Target, an Opr family porin from Campylobacter (possibly one domain of it): MGATYKFDGGFSAKAYVLHANDVFAGVGSKAMYDCTINDDWSVGGMIHYAQSDEKKIKDDGKMFEATAYAKFQDHKLTLGYTKSGKAIGWGSLNLTGDHIVPFEEGDVMYERDAKTFYAMLDTQIEKLNLTALAGTTIYKLKGGDDTNYRQHELSVWASYPLMKNLKAFIAYDQVFKAQPGYPALTQIGAGLSYSF

Starting binder, a 121-residue nanobody: QVQLVESGGGLVQAGGSLRLSCAASGFDFVRTRDHWYRQAPGKEREWVAAIKFFRKRTHYADSVKGRFTISRDNAKNTVYLQMNSLKPEDTAVYYCNVIELDTFGDTKSYWGQGTQVTVSA

Predicted complex (target, then binder):
């Protein structure tokens, strides 16, 4: 449940409430900026904060996200940052869909005192759609000591339309230095995707 | 127009099994995260399970872990929820939710209409 308000000059804001009986209650807000500079360029950014009141845990879940983008024609570069709460990370907030989910193996973003930095390129070259993502998370384990752990992830996704409703795709994802409980991975997929 | 259509719900006795399907139309599962949610009468919608594109990681709510299995068939654009050892507490409308991994600020989230699951004691 929420509301969005648009201001003059490309600014907007959104506020919302979350509720799950016997699990948590939460609130969140976003501030967004989008500017079409000319026919070729646009830029923008977003900041987002949310906090939970957990029914079974003393501490609150907390999360902060910030992004900035620049887009030139069919090419968009986004830089992003997230920060999780010092006590219990996101708490139950990761159960909602109103947040950015940049990584395929990004569950470490939800850990305690996690700081995530990423860059994402979305581009279309003729019919080829390509997304590349690289980033890193520095985090502490929930329930653990103050040891810092690190995870890095690189992803590339490409698709090409073959005919109406049918695309070919290739996907690559690499996780580096994933410890503990979060193994390092190489994941490769290719195939066809049909939309009805 | 994007549509998600759930099916496979029904009435089953406790201890039984059901398999739910969520078929997508007008939508391309290129880079998404798929979820199942449920809503019991008089309660808020709760998350049940999640699966990522590469299907190496699945996630479950504690209340269903070990009993439910989420899977995805990318060629059919279909997400499944296999529900075993069903309990009366699992009675709810089950919703498919697909989140498109968005490049700026706003996650695009799609919901199905729901399918009823009723578990008799």
């Amino acid at each position: 449940m929420g509301a969005t308000y648009k201001f003059d000059g490309g600014f907007s804001a959104k506020a919302y409430v979350l509720h799950a009986n016997d699990v948590f209650a939460g609130v969140g807000s976003k501030a967004m900026y989008d500017c079409t500079i000319n026919d070729d360029w646009s830029v923008g950014g977003m900041i987002h904060y949310a906090q939970s009141d957990e029914k079974k845990i003393k501490d609150d879940g907390k999360m902060f996200e910030a992004t900035a983008y620049a887009k030139f024609q069919d090419h968009k570069l986004t830089l992003g940052y997230t920060k999780s709460g010092k006590a219990i990370g996101w708490g139950s907030l990761n159960l909602t869909g109103d947040h950015i989910v940049p990584f395929e193996e990004g569950d470490v973003m939800y850990e305690r005192d996690a700081k995530t930095f990423y860059a994402m390129l979305d581009t279309q070259i003729e019919k080829l759609n390509l997304t590349a993502l690289a980033g890193t998370t520095i985090y502490k384990l929930k329930g653990g000591d103050d040891t810092n752990y690190r995870q890095h992830e690189l992803s590339v996704w490409a698709s090409y339309p073959l005919m109406k409703n049918l695309k070919a795709f290739i996907a690559y994802d690499q996780v580096f230095k994933a410890q503990p409980g979060y193994p390092a991975l190489t994941q490769i997929g290719a195939g066809l995707s049909y939309s009805f | 127009q994007v549509q998600l259509v759930e099916s496979g719900g029904g009435l089953v006795q406790a201890g039984g099994s059901l398999r739910l399907s969520c078929a997508a139309s007008g939508f391309d599962f290129v880079r998404t995260r798929d979820h199942w949610y449920r809503q019991a009468p008089g309660k808020e919608r709760e998350w049940v399970a999640a699966i990522k594109f590469f299907r190496k990681r699945t996630h479950y709510a504690d209340s269903v872990k070990g009993r439910f299995t989420i899977s995805r068939d990318n060629a059919k654009n279909t997400v499944y929820l296999q529900m075993n050892s069903l309990k009366p507490e699992d009675t709810a409308v089950y919703y498919c939710n697909v989140i498109e991994l968005d490049t700026f600020g706003d996650t695009k989230s799609y919901w199905g209409q729901g399918t009823q699951v009723t578990v008799s004691a």

The site combined a target loop region, roughly L95 to D107 and including the acidic E104, E105 and D107, with strands bearing hydrophobic residues such as M32, Y69, W157 and F169. All structures and outcomes here came from prediction, so real binding may differ. Numbering is sequential along each chain, without an antibody scheme. Mutations always name binder residues, and their contact partners belong to the target. The starting design was the first baseline.

Step 1 combined F53A, T103P and D106E. In CDR2, F53 had packed against target F169 and hydrogen-bonded to E104 through its backbone. In CDR3, T103 had rested on M120, while D106 grazed K30 and M32. The variant underperformed in silico, with no reliable placement on the target. Losing the aromatic ring or constraining CDR3 with proline could each have contributed.

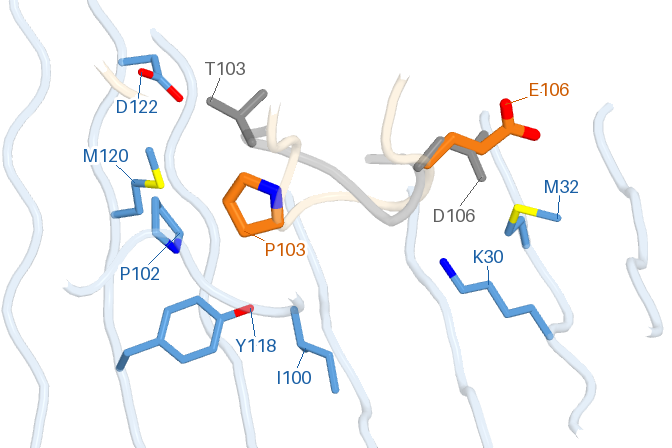
T103P and D106E near target K30, M32 and M120, with old side chains gray, new ones orange and target residues blue. In every panel, a dashed line is a polar contact in that particular model; the text follows the consensus of the predictions, so the two can differ.

Step 2 made R57K, F104T and G105K. CDR2's R57 had formed salt bridges with target E105 and D107 and leaned on Y182. In CDR3, F104 had covered D34, G44, G45, M46 and Y69, and the G105 backbone had bonded to K30. The predicted effect was negative, and the binding mode was uncertain. Placing a lysine near target K30 may have been unfavorable.

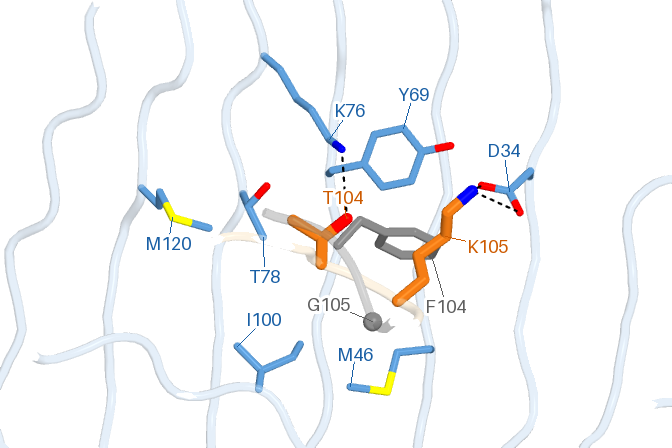
F104T and G105K with target D34, M46 and Y69.

Step 3 introduced K52R, G105I and D106E. K52, in CDR2, had engaged the target's E104 backbone and D107 charge, while G105 and D106 lay by K30. This design outperformed the baseline in silico and replaced it. R52 kept the lysine's partners and added a hydrogen bond to the E105 backbone, and I105 packed against M32, G44, G45 and Y69. Arginine's extra donors and the new hydrophobic packing plausibly outweighed E106 sitting near the like-charged target D98.

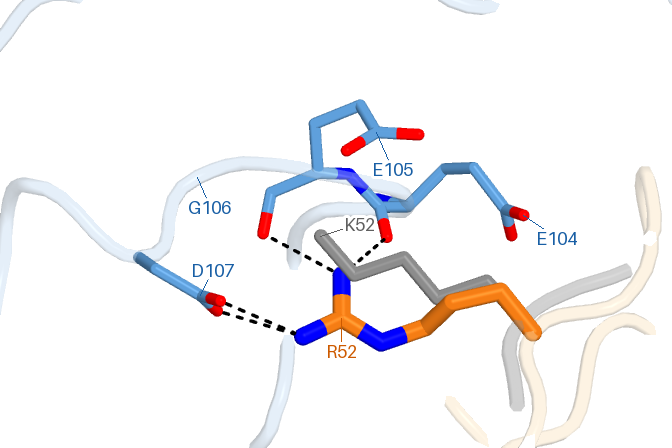
K52R beside target E104, E105, G106 and D107.

Step 4 paired F53L with L101V. F53 now lay on target W157, F169 and A171, and CDR3's L101 touched V101. The pair underperformed in silico. Binder V101 retained its contact, but L53 only brushed E104 and W157, suggesting that leucine covered this patch less well than a flat ring.

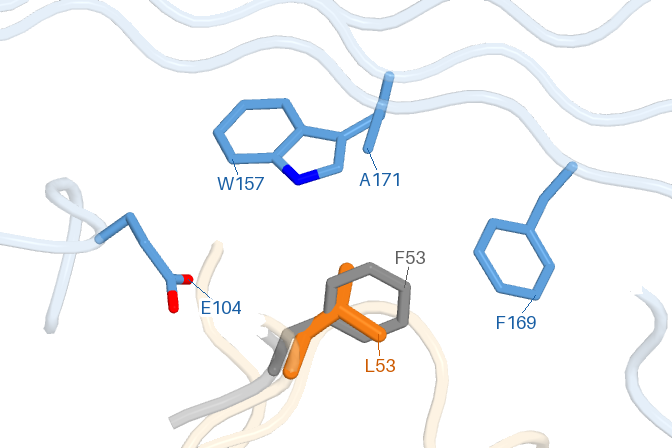
F53L with target E104, W157, F169 and A171.

Step 5 tried R31T and E106R. CDR1's R31 had bonded to the target's P102 backbone and packed on W157, while E106 sat near D98. The predicted effect was strongly negative, and no dependable complex emerged. Threonine may have lacked the necessary reach, and the charge reversal put arginine near target K30.

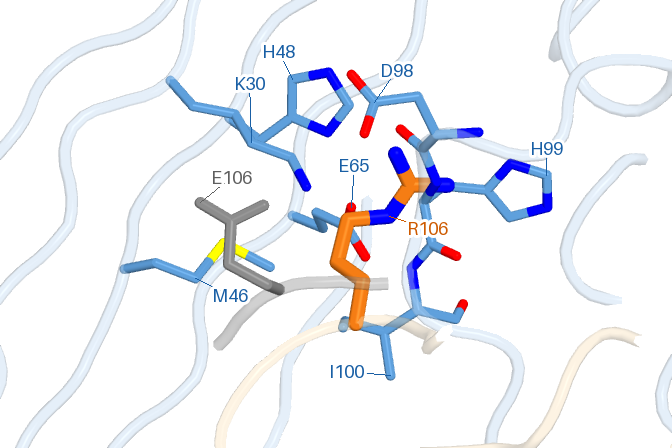
E106R, with the variant laid onto the earlier pose, near target K30, D98 and H99.

Step 6 made F53K and K56H, changing the ring on target W157, F169 and A171 and the CDR2 lysine resting on Q187. The variant underperformed badly in silico and could not be placed with confidence. A charge at 53 was probably a poor match for that hydrophobic surface.

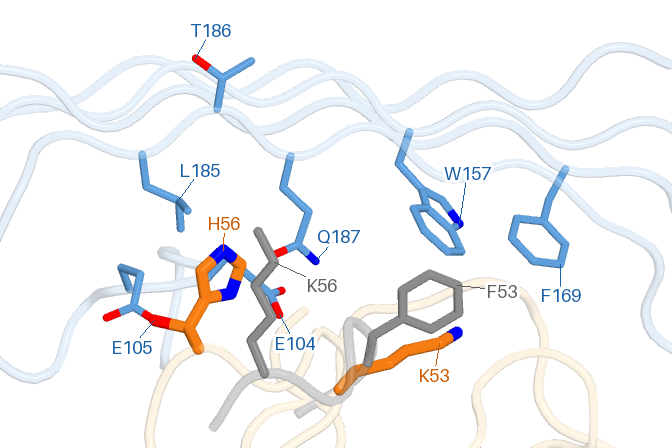
F53K and K56H near target W157, F169 and Q187.

Step 7 combined K56T and R57K. K56 had packed on target Q187, and R57 had paired with E105 and D107. The predicted effect was positive, and both mutations entered the baseline. T56 hydrogen-bonded to E105 and Q187, while K57 touched E105 and D107 without salt bridges. Binder R33 also gained a salt bridge to E104. A short hydroxyl side chain may have suited the polar pair better than lysine.

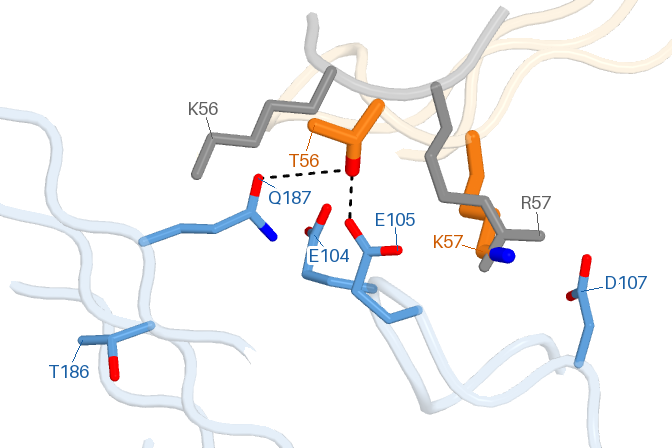
K56T and R57K with target E105, D107 and Q187.

Step 8 introduced F53R and F54N. Both backbones had bonded to target E104, with F53 on F169 and A171, and F54 against E104, A171, Y172, D173, Q187 and I188. The predicted effect was large and negative, leaving no trustworthy pose. Making both rings polar likely removed much of CDR2's packing.

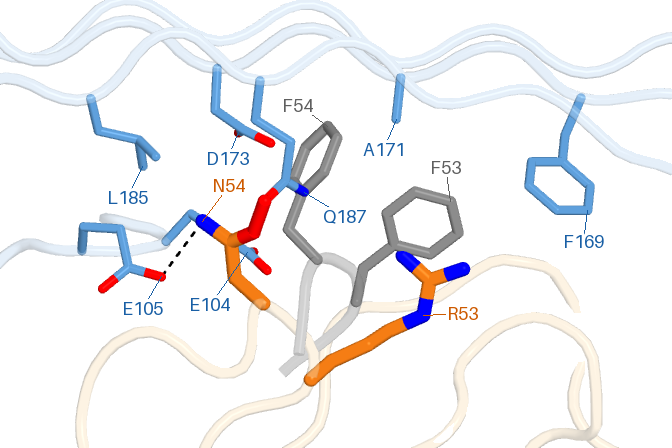
F53R and F54N near target E104, F169, A171 and Q187.

Step 9 made R33Y and F104V. CDR1's R33 had bonded to the backbone of target V101, P102 and F103 and paired with E104, while F104 now touched T67 and I100. This variant underperformed in silico. V104 made a backbone bond to T67 and packed on T78, but Y33 merely rested on V101. Tyrosine presumably could not replace arginine's charge and multiple donors.

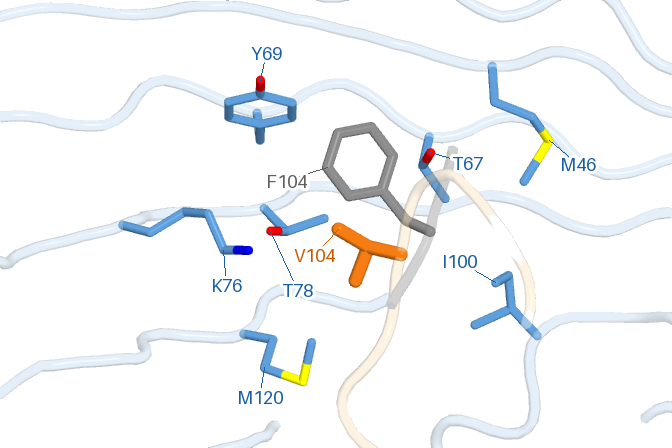
F104V with target T67, T78 and I100.

Step 10 changed CDR3 with D102N, F104G and T107N. D102 had sat near the like-charged target D122, F104 on T67 and I100, and T107 had hydrogen-bonded to K30. The design outperformed in silico and became the baseline. N102 bonded to K76 and D122, G104 barely met K76, and N107 packed on I100. Binder E106 gained salt bridges to K14 and K30, and K57 one to D107. Relief of charge repulsion was a plausible cause, and the ring at 104 was dispensable in this combination.

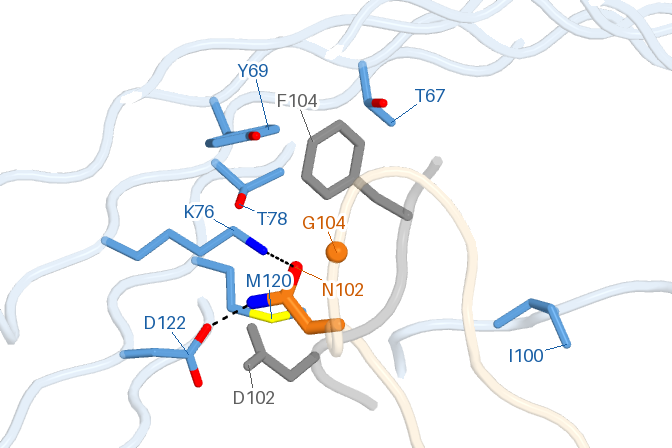
D102N and F104G near target K76, M120 and D122.

Step 11 applied R52K, F53R and F54L. R52 had engaged target V101, E104, D107 and Y110, and the rings had covered the strand surface around A171. The variant underperformed by a wide margin in silico, with its position unresolved. Polar bonding and aromatic packing probably suffered together.

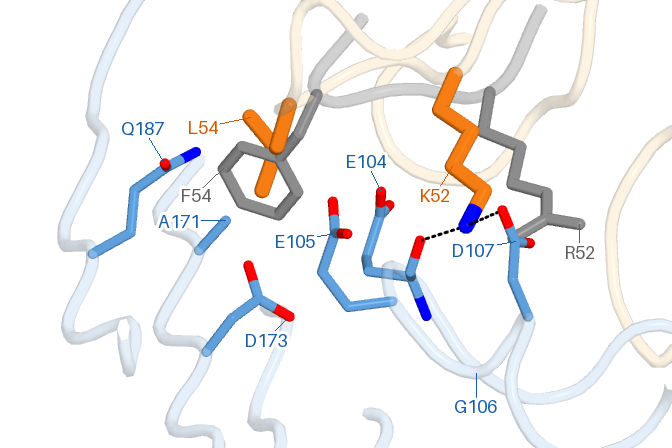
R52K and F54L with target E104, D107, A171 and Q187.

Step 12 paired V30I with K57R. CDR1's V30 had touched target W157, and K57 had formed salt bridges with E105 and D107. The predicted effect was positive, so both were carried forward. I30 reached F169 as well as W157, and the restored R57 kept the salt bridges while packing on Y182. Both larger side chains seemed to add useful surface, although binder N102 lost its bond to D122 and some other contacts.

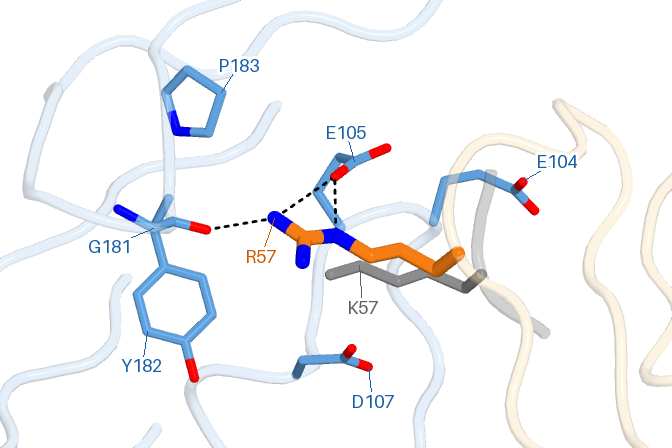
K57R with target E105, D107 and Y182.

Step 13 made D28G and L101R. CDR1's D28 had hydrogen-bonded to target S159, and L101 had grazed P102. The variant underperformed sharply in silico, and the pose moved. R101 bonded to the P102 backbone and paired with D173, but G28 had no stable partner and binder R33 lost its bonds to V101 and P102. The new salt bridge may have come at the expense of the existing network.

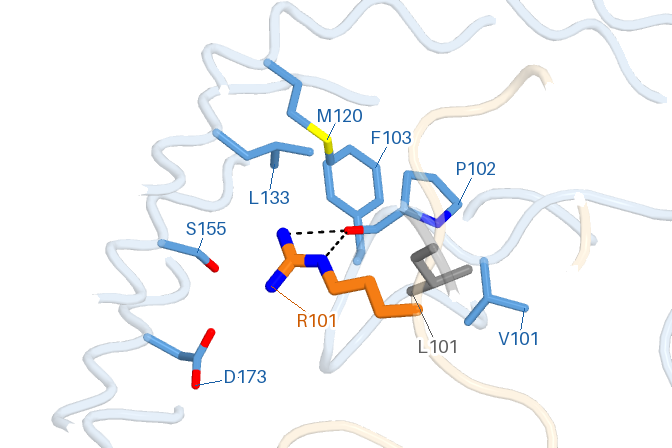
L101R near target P102 and D173.

Step 14 combined D28L, L101W and N107G. Besides D28's bond to target S159 and L101's light touch on P102, this affected N107's bond to the H99 backbone. The predicted effect was strongly negative. L28 and W101 only skimmed K167 and H99, respectively, and G107 held no lasting contact. Hydrogen bonds had apparently been traded for very little packing.

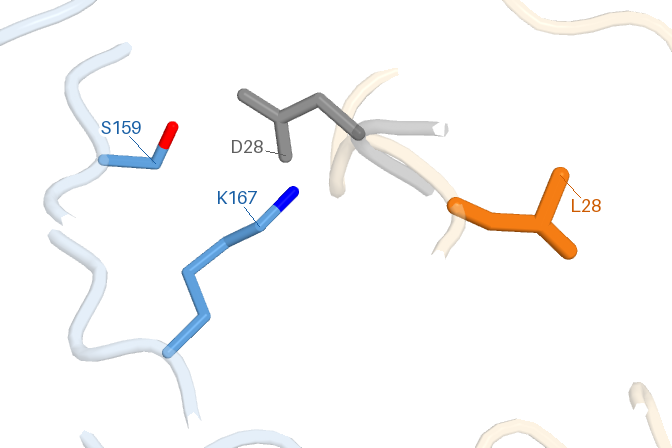
D28L with target S159 and K167.

Step 15 introduced T56P and R57T. T56 had bonded to target E105 and Q187, and R57 had engaged E105, D107 and Y182. The design underperformed heavily in silico. The binder shifted, and neither new residue kept a steady contact. Proline lacks a hydrogen-bond donor and threonine lacks charge, which likely loosened the hold on the acidic segment.

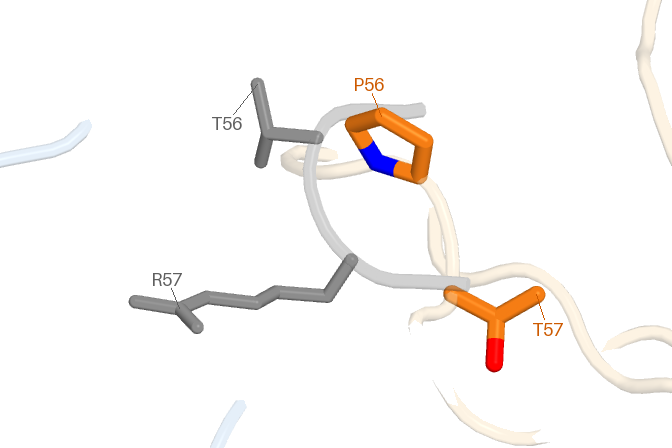
T56P and R57T, with the old binder laid onto the new pose and no target residue near enough to draw.

Step 16 tried D28N and F53S. D28 had bonded to target S159, and F53 had covered W157, F169 and A171. A large negative effect was predicted, along with a changed pose. N28 barely reached S193, while S53 bonded to E104 but lost the hydrophobic contacts. The extra hydrogen bond seemed a poor substitute for the ring.

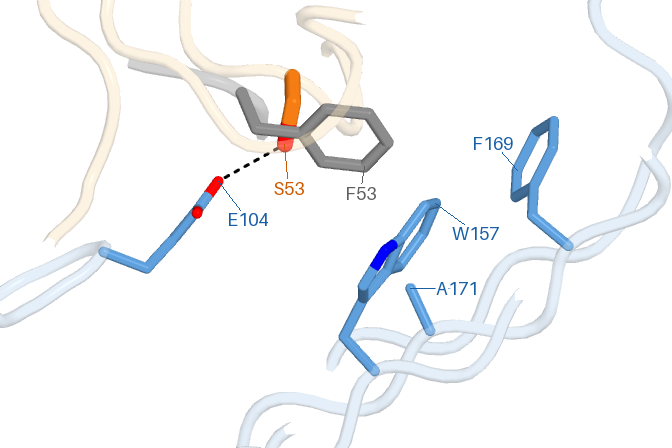
F53S with target E104, W157, F169 and A171.

Step 17 paired R33Y with F54M. R33 had formed salt bridges with target D98 and E104 and bonded to the V101–F103 backbone, while F54 packed broadly around A171. The pair underperformed greatly in silico. Y33 again kept only packing on V101, and M54 retained most of the ring's partners but lost Y172 and D173. Arginine's missing network may have been the larger cost, though neither mutation was tested alone.

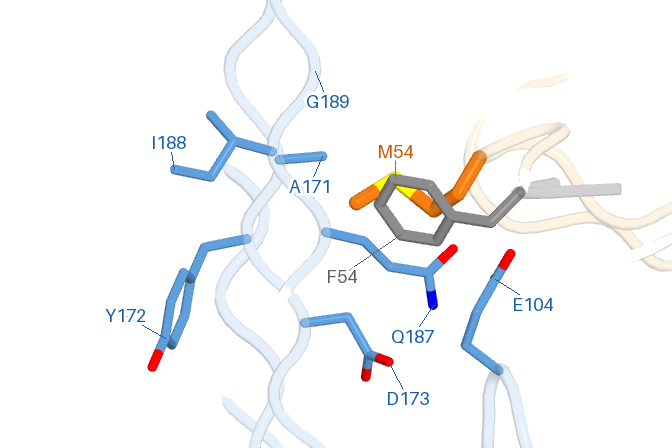
F54M with target A171, Y172, D173 and Q187.

Step 18 made R31K, R33S and F53V. R31 had packed on target T131 and W157, R33 had held the D98–E104 loop, and F53 had covered W157, F169 and A171. The predicted effect was strongly negative. K31 kept its packing and added polar bonds to D122 and T131, but S33 only touched I100 and V53 barely met its patch. The shorter side chains at 33 and 53 were the likelier cause.

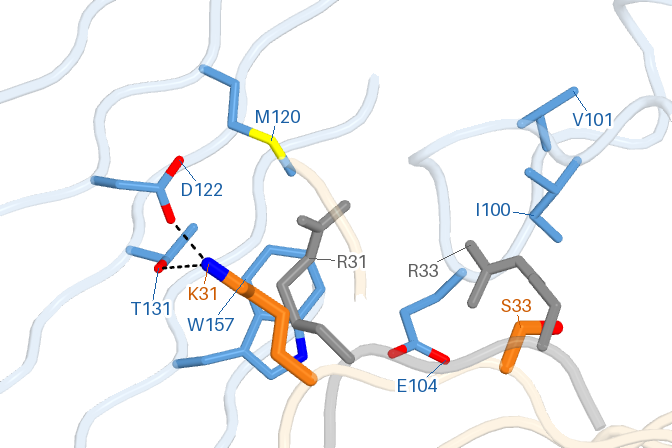
R31K and R33S near target I100, D122, T131 and W157.

The best design came from step 12 and carried V30I, K52R, K56T, D102N, F104G, G105I, D106E and T107N. It far outperformed the start in silico, with a confidently predicted interface.

Its sequence: QVQLVESGGGLVQAGGSLRLSCAASGFDFIRTRDHWYRQAPGKEREWVAAIRFFRTRTHYADSVKGRFTISRDNAKNTVYLQMNSLKPEDTAVYYCNVIELNTGIENKSYWGQGTQVTVSA

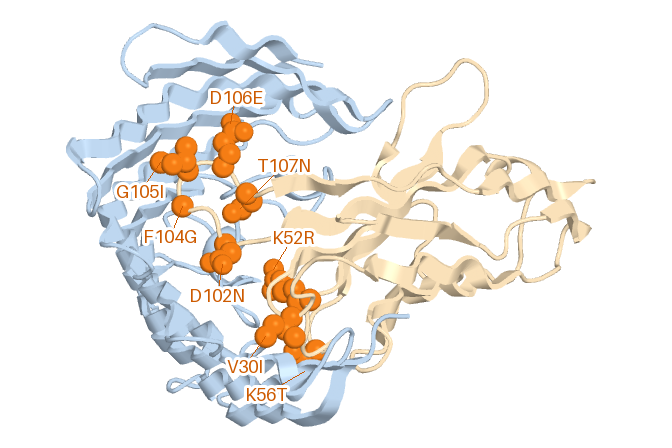
The final complex, with the target pale blue, the binder pale orange and side chains that differ from the start as orange spheres.

Since mutations always came in groups, the lessons about single positions remained inferences. The predictions favored arginines at binder positions 33, 52 and 57, facing the target's acidic D98, E104, E105 and D107 and the nearby backbone. They favored phenylalanines at 53 and 54 and isoleucine at 30 over the strands around W157, F169 and A171, with another isoleucine at 105 against M32 and Y69. Around this core, the preferred binder residues were D28 bonding to S159, T56 bonding to E105 and Q187, E106 pairing with K30, and a neutral N102 near D122. The changes to avoid, by these predictions, were replacing R33 or D28, making either CDR2 ring smaller or polar, and stripping the polar contacts from positions 56 and 57 together.